# Designing a nanobody against a DUF7674 protein

The target is a DUF7674 domain-containing protein from Lachnospiraceae bacterium.

Target sequence: MEMEYNELINDARKRIPEFDAEYRRQREEDILDADSGVHVVFAYAFVPIAVKAAESDDKNLQKEVFGFIEDMAKEKDKAVSEVCDFTVMEGLRDEVSEDILKPLLGRESLLSLSAVSGYMNAGG

Starting nanobody, numbered sequentially: QVQLQESGGGLVEAGGSLRLSCLGSGLVLLLNKVGWFRQAPGKEREFVASISWITGRTNYADSVKGRFTISRDNAKNTVYLQMSSLKPEDTAVYYCAGRLLIGEYVWGQGTQVTVSS

Predicted structure:
């Protein structure tokens, strides 16, 4: 089933109860509002849940989150794959080591991880 | 529609200190990372330091580690670069840059830092 950009937030809320709870918390605290775009919502609410999933032993949460990430990475619609590349994978790479991330990623997510820019990440 | 404006540049003697500021305006929730780059005459622009707008995680070029500190104050939409133990080779135009969540970059106009002996 094809993912659509304008449905990504609702799809993630349905598939990942912990993301839904975090999204609702941030809406209630006026961090996010109804006009917050997909990239903002994913950066502020989804990525922290993905970091939590990656650093935990919660296999159900890992399946929910990284399964959703792989589904985004598979999409031909550039608007969806850009949320994966520029927001989710860049955010995860900044916060979680590759040794932890790689075992959790599917084929398309691994390609996304390898492709993201390191322009502001100095190795020197 | 994010704009960045640098300030705080100037002339300083070697061994001295200077603090640069980068003020963000517009849709600042779109910022992912904010960083400083510098360009000396006749050289390529080089990375200096960056900070995540969202988490506060920092990165530094090897040439400035231990001497420069990047920080943020999201209540003021501002990123700072505290420069200490300045050397003549730090002389450059310093640019503030933002990596946006939408994959684009925004750049300030630059501020001159000149370190005299």
């Amino acid at each position: 089933m094809e993912m659509e950009y304008n449905e990504l937030i609702n799809d993630a809320r349905k598939r990942i109860p912990e993301f839904d709870a975090e999204y609702r918390r941030q809406r209630e605290e006026d961090i996010l509002d109804a006009d917050s775009g997909v990239h903002v919502v994913f950066a502020y609410a989804f990525v922290p849940i993905a970091v939590k999933a990656a650093e935990s032993d919660d296999k159900n949460l890992q399946k929910e989150v990284f399964g959703f990430i792989e589904d985004m990475a598979k999409e031909k619609d550039k608007a969806v794959s850009e949320v994966c590349d520029f927001t989710v994978m860049e955010g995860l790479r900044d916060e979680v080591s590759e040794d932890i991330l790689k075992p959790l990623l599917g084929r398309e997510s691994l390609l996304s991880l390898s492709a993201v820019s390191g322009y502001m990440n100095a190795g020197g | 529609q994010v704009q960045l404006q640098e300030s705080g540049g100037g002339l300083v003697e070697a061994g001295g200190s200077l603090r640069l500021s980068c003020l963000g305006s517009g849709l600042v929730l779109l910022l992912n990372k904010v960083g400083w780059f510098r360009q000396a005459p006749g050289k390529e622009r080089e990375f200096v330091a960056s900070i995540s707008w969202i988490t506060g995680r920092t990165n530094y070029a090897d040439s400035v580690k231990g001497r420069f500190t990047i920080s943020r104050d999201n209540a003021k939409n501002t990123v700072y670069l505290q420069m200490s133990s300045l050397k003549p080779e730090d002389t450059a135009v310093y640019y503030c840059a933002g990596r946006l969540l939408i994959g684009e970059y925004v750049w300030g106009q630059g501020t001159q830092v000149t370190v005299s002996s």

Every structure and binding outcome described here is computed rather than measured.

## CDR3 and its surroundings

Problem: Should I expect V34I+G103Y to boost binding?

Solution: No, expect a steep decline. Binder Val34 only grazes target Met120, as Gly103 does target Phe86, and the variant cannot be placed reliably. Both substitutions add bulk, so crowding is plausible, but either could be responsible.

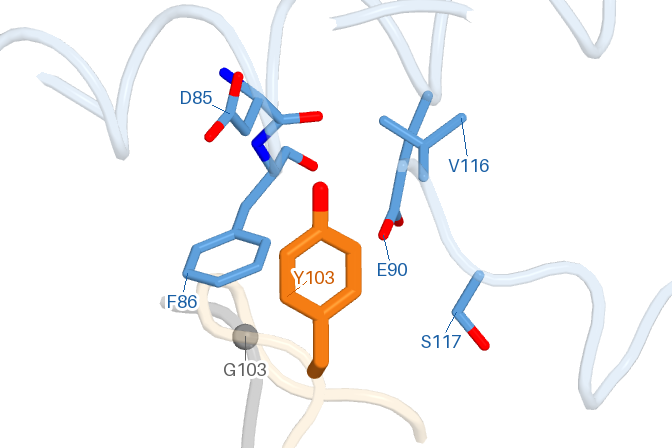
G103Y overlaid on the earlier pose near target Phe86 and Glu90, with the old residue gray, the new orange and the target blue. Only one of the repeated predictions is pictured each time, with dashes for its possible hydrogen bonds; the text follows the consensus of the predictions, so the two can differ.

Problem: I need a binder at least as good as the running best. Does Y105L clear that bar?

Solution: No, it is predicted to fall short. Binder Tyr105 rests against target Tyr119 and Met120, whereas the leucine variant gives no trustworthy complex. A broad tyrosine ring probably covers this loop better than a small branched chain.

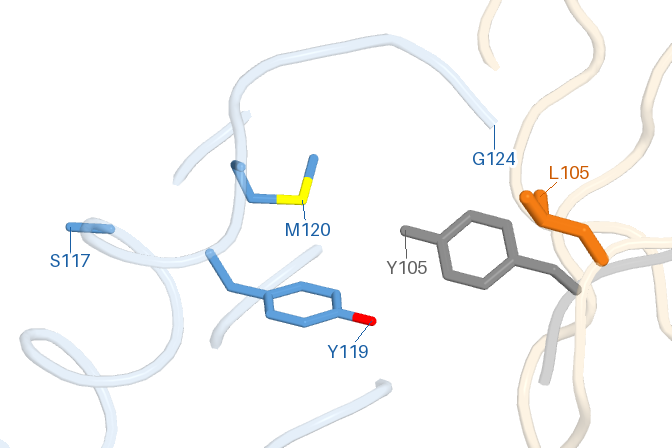
Y105L beside target Tyr119 and Met120.

Problem: Does A97E+L101Y bind less well than the running best?

Solution: Yes, far less well in the prediction. Binder Leu101 nestles against target His39, Val40 and Ala43, while its backbone hydrogen-bonds to target His39 and Thr87. Binder Ala97 just brushes target Met120. The variant's placement is uncertain; an oversized ring or a charge beside methionine could be the cause.

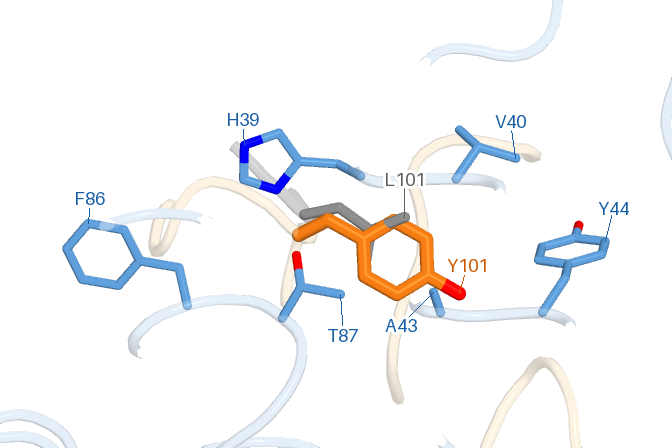
L101Y among target His39, Val40, Ala43 and Thr87.

## CDR1, CDR3 and the target helices

Problem: Is binding impaired by L29R+N32R?

Solution: Not at all; predicted binding is greatly enhanced, and this variant becomes the running best. Binder Leu29 lies against target Val40 and Tyr44. In a shifted pose, Arg29 keeps the valine contact and hydrogen-bonds to the backbone of target Ile31. Where binder Asn32 hydrogen-bonds to target Glu90, Arg32 lies along that residue and forms salt bridges with target Glu90 and Asp94. A long, positive side chain plausibly suits this acidic helix, although the substitutions share the credit.

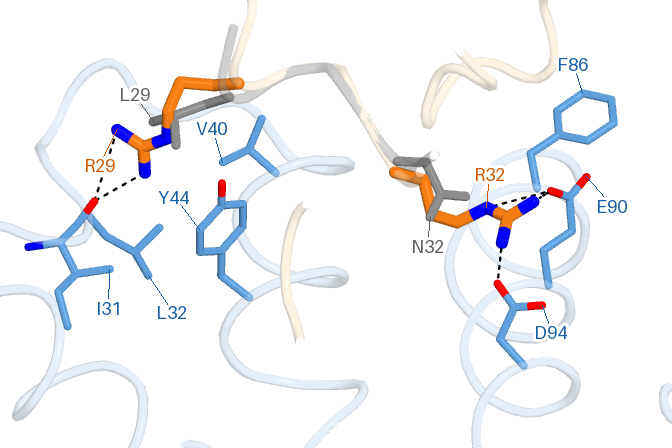
L29R+N32R with target Ile31, Val40, Glu90 and Asp94.

Problem: If R32L+R99K were made, would binding suffer?

Solution: Yes, modelled binding suffers badly. Both binder arginines form salt bridges with target Glu90; Arg32 also pairs with target Asp94, and Arg99 hydrogen-bonds to target Tyr119. No dependable complex emerges afterwards. Lysine keeps its charge while leucine has none, making position 32 the likelier culprit.

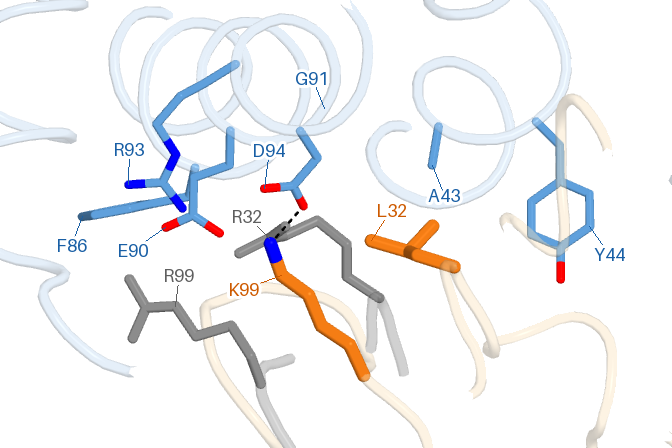
R32L+R99K near target Glu90 and Asp94.

Problem: Does R29L+Y105G lose or gain affinity relative to the running best?

Solution: It loses predicted affinity. Binder Leu29 touches target Val40 and Tyr44 but gives up arginine's hydrogen bond to target Ile31. Binder position 105 has no persistent contact in either design. The pose moves, separating binder Arg57 from target Glu95 and breaking Leu101's backbone bond to target His39, so the cost may be spread across the interface.

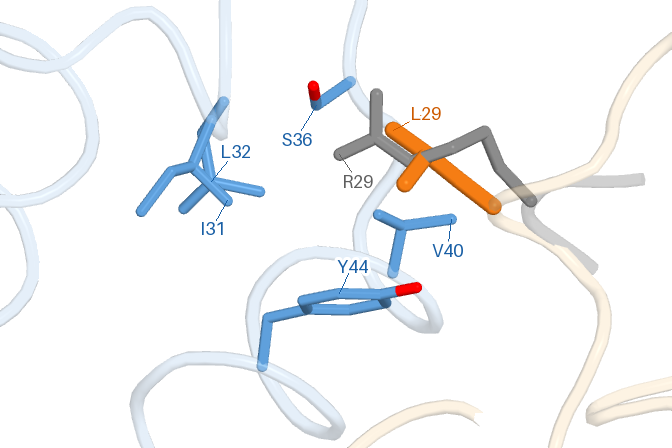
R29L near target Ile31, Val40 and Tyr44.

Problem: Should I expect L30M+R99V to boost binding?

Solution: No, expect essentially no change; the running best stays. Binder residue 30 skims target Val40 either way. Binder Val99 trades arginine's salt bridge and hydrogen bond for nonpolar contact with target Tyr119 and Met120. Binder Arg29 gains contacts with target Asp30, Asp33 and Tyr44, while Arg32 loses target Asp94 and Leu101 its bond to target His39. These changes appear to cancel.

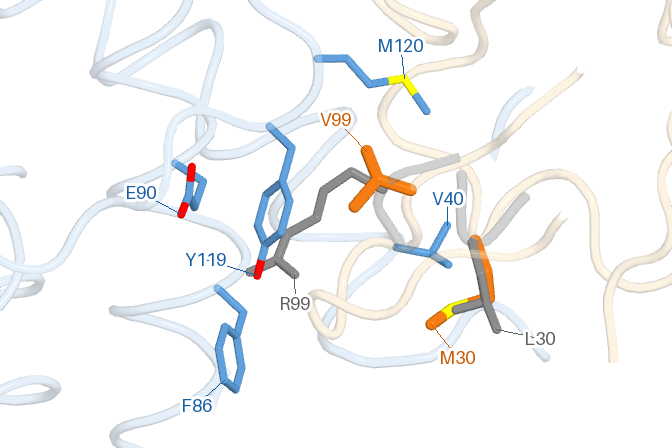
L30M+R99V with target Val40, Glu90, Tyr119 and Met120.

Problem: Is V28T+I102T at least as good as the running best?

Solution: Yes, it is predicted to surpass it and is carried forward. Binder residue 28 makes no lasting contact before or after, and Thr102 leans on target His39 as isoleucine does. Elsewhere, binder Arg29 now touches and hydrogen-bonds to target Tyr44, and Lys33 meets target Met120. The benefit may be indirect and cannot be assigned to either threonine.

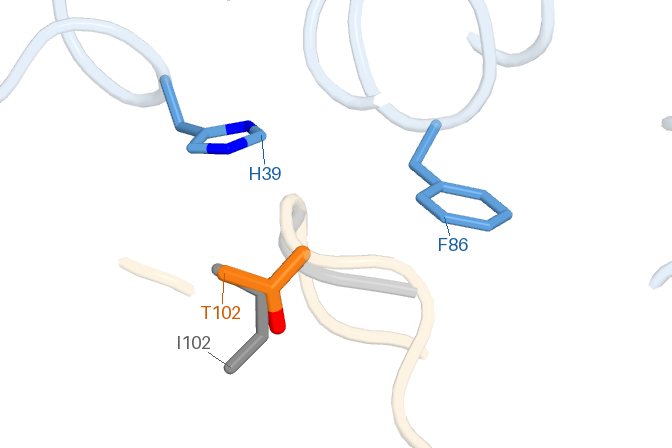
I102T beside target His39 and Phe86.

Problem: Does R29Y+Y105K bind less well than the running best?

Solution: Yes, computed binding is much weaker. Binder Tyr29 retains target Val40 but loses arginine's hold on target Ile31 and Tyr44. Binder Tyr105 lies against target Tyr119 and Met120 in the running best, whereas Lys105 finds no stable partner. Binder Lys33 and Phe37 also release target Met120, and Phe47 releases target Ala122, suggesting a looser grip on that loop.

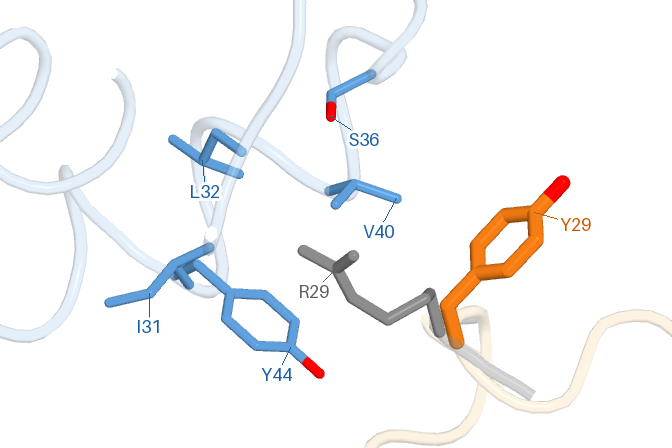
R29Y near target Ile31, Val40 and Tyr44.

## Contacts across the CDR loops

Problem: Is binding impaired by S52Y+T102V?

Solution: Yes, severe impairment is predicted. Binder Ser52 scarcely reaches target Glu95, and Thr102 contacts target His39. The variant has no convincing placement. Tyrosine may be too bulky, or the threonine hydroxyl may matter, since valine is similar in shape.

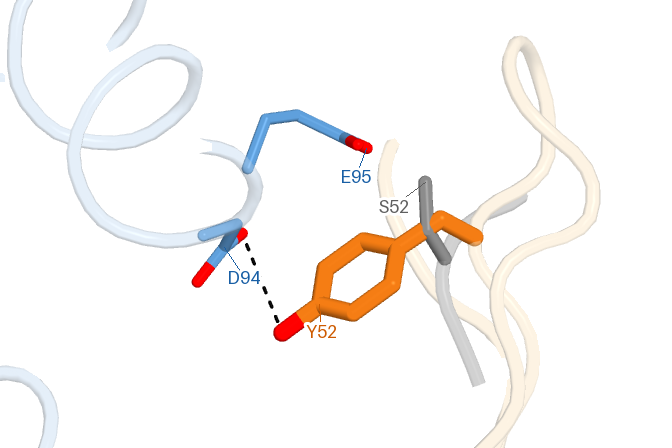
S52Y beside target Asp94 and Glu95.

Problem: If R29L+T102I were made, would binding suffer?

Solution: Yes, it is expected to suffer greatly, with no reliable bound arrangement. Binder Leu29 cannot supply arginine's hydrogen bonds to target Ile31 and Tyr44, and Ile102 removes a hydroxyl beside target His39. Both residues are accommodated in earlier designs, so the contacts do not fully explain so large a loss.

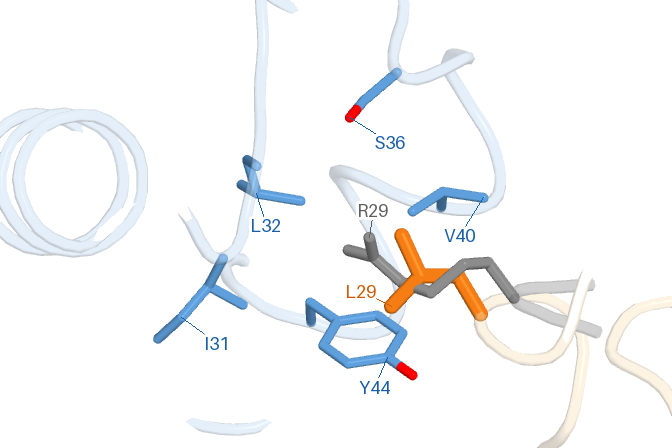
R29L with target Ile31, Val40 and Tyr44.

Problem: Could you tell me whether N59T+L101Y loses or gains affinity?

Solution: It loses a great deal of predicted affinity. Binder Asn59 hydrogen-bonds to target Asn121, but Thr59 merely brushes target Ala122. Binder Tyr101 keeps leucine's backbone bonds, yet its side chain sits against target Ala43 and Thr87, leaving His39 and Val40. Binder Arg29, Ile54 and Arg57 also lose contacts. Both Tyr101 variants fare poorly, suggesting that leucine fits better, though neither isolates it.

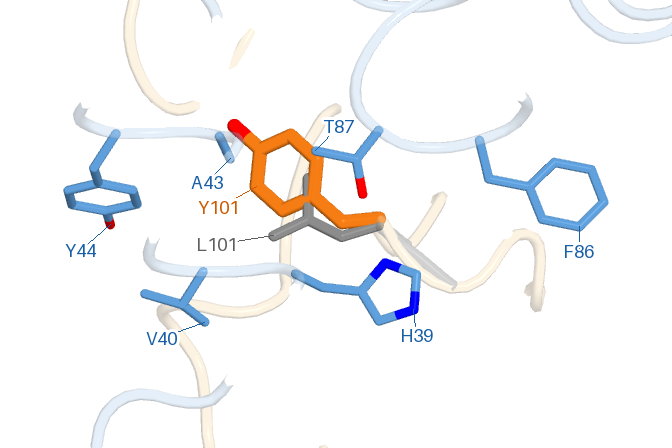
L101Y among target His39, Val40, Ala43 and Thr87.

## The target's Met120 loop

Problem: Should I expect G98E+Y105F to boost binding?

Solution: No, expect a large decline. Binder Gly98 lies just within reach of target Met120, and Tyr105 covers target Tyr119 and Met120. The variant's binding mode is unresolved. Phenylalanine preserves the ring, so glutamate's bulk and charge are the stronger suspects, though the lost hydroxyl could contribute.

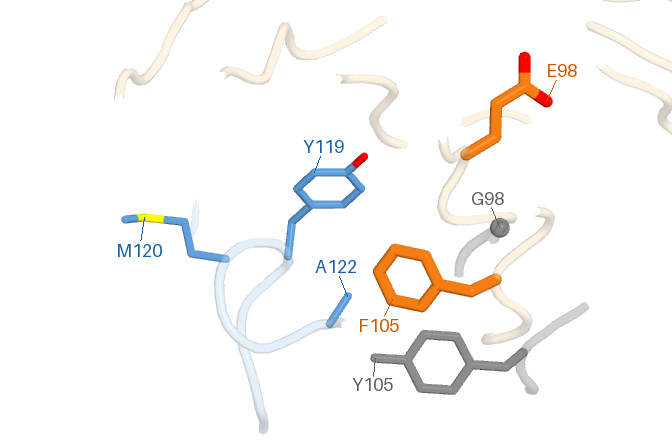
G98E+Y105F near target Tyr119 and Met120.

Problem: I need to match or beat the running best. Does K33R+L101A manage that?

Solution: No, it falls far short in the prediction and yields no credible complex. Binder Lys33 forms a salt bridge with target Asp94, touches target Met120, and hydrogen-bonds to target Asn121 and the Tyr119 backbone. Arginine may not fit that network despite its matching charge, while Ala101 probably underfills the space beside target His39, Val40 and Ala43.

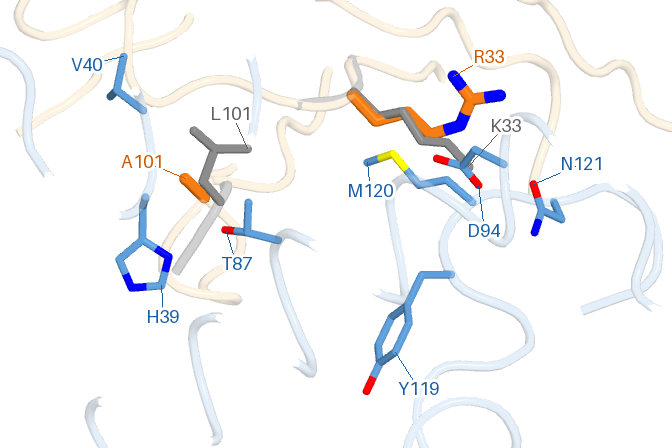
K33R+L101A overlaid on the earlier pose, with target His39, Val40, Asp94 and Met120.

## The target's acidic helix

Problem: Does T55N bind less well than the running best?

Solution: No, it is predicted to bind better and becomes the running best. Binder Thr55 touches and hydrogen-bonds to target Glu95; Asn55 keeps only the hydrogen bond, and Arg29 loses its bond to target Tyr44. An amide is a good donor to a carboxylate, but these contacts do not explain the gain.

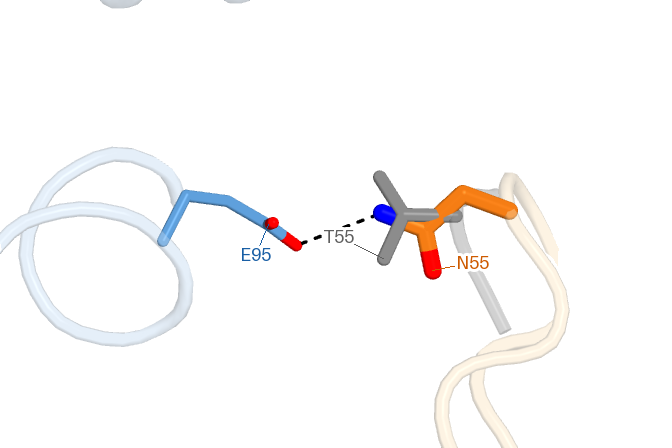
T55N beside target Glu95.

Problem: Is binding impaired by R32Y+Y105I?

Solution: Yes, modelled binding is heavily impaired, and the pose is uncertain. In the running best, binder Arg32 pairs with target Glu90 and hydrogen-bonds to the backbones of target Phe86 and Thr87. Tyrosine removes that charge, while Ile105 removes the ring facing target Tyr119 and Met120. Either loss could matter.

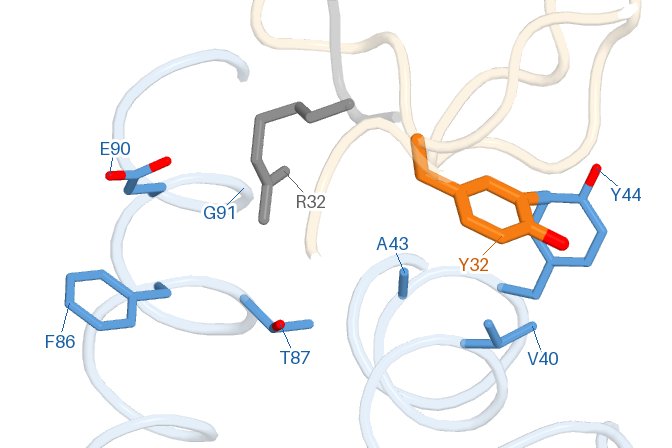
R32Y near target Phe86, Thr87 and Glu90.

Problem: If R32E were made, would binding suffer?

Solution: Yes, predicted binding suffers sharply, leaving no well-defined complex. Binder Glu32 cannot reproduce arginine's bonds to the target backbone and is probably repelled by target Glu90 and Asp94. This lone substitution supports a preference for positive charge, consistent with the asparagine, leucine and tyrosine designs.

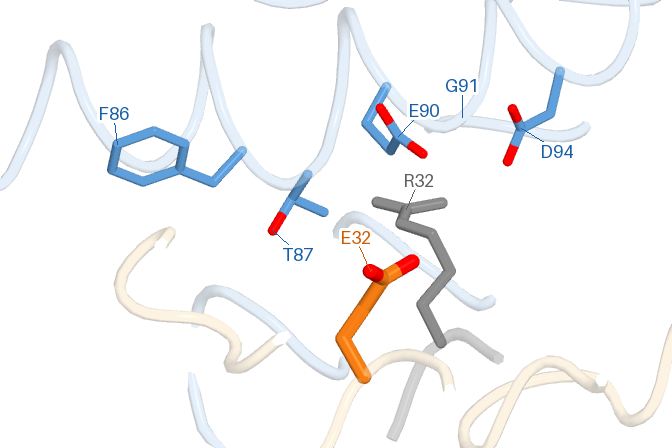
R32E near target Thr87, Glu90 and Asp94.

## The whole interface

The overall best design carries V28T+L29R+N32R+T55N+I102T. Its interface is confidently modelled, and it is predicted to bind far better than the starting nanobody.

Final sequence: QVQLQESGGGLVEAGGSLRLSCLGSGLTRLLRKVGWFRQAPGKEREFVASISWINGRTNYADSVKGRFTISRDNAKNTVYLQMSSLKPEDTAVYYCAGRLLTGEYVWGQGTQVTVSS

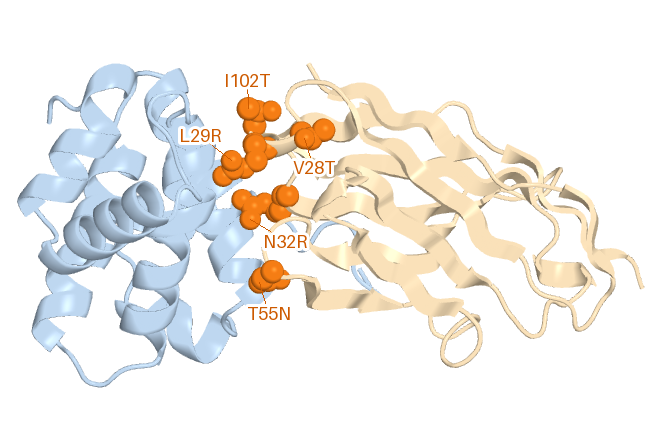
The final complex, with the target pale blue, the binder pale orange and the substituted side chains as orange spheres.

The predictions favor positive and hydrogen-bonding side chains along the target's acidic helix: binder Arg32, Lys33 and Arg57 pair with target Glu90, Asp94 and Glu95 respectively, supported by Asn55. Binder Arg99 is more negotiable, since valine is tolerated alongside L30M.

Around target His39, Val40 and Tyr44, they favor a medium-sized nonpolar residue at binder position 101, a long hydrogen-bond donor such as Arg29, and Thr102, whose benefit appears together with Thr28. The target's Met120 loop is best met by aromatic binder residues Phe37, Phe47 and Tyr105, with Ser50 and Asn59 supplying hydrogen bonds.

The clearest things to avoid in the binder are negative charge at 32 and leucine at 105. Paired substitutions also argue, less directly, against acids at 97 or 98, bulky rings at 52 or 103, and enlarging or shrinking Leu101.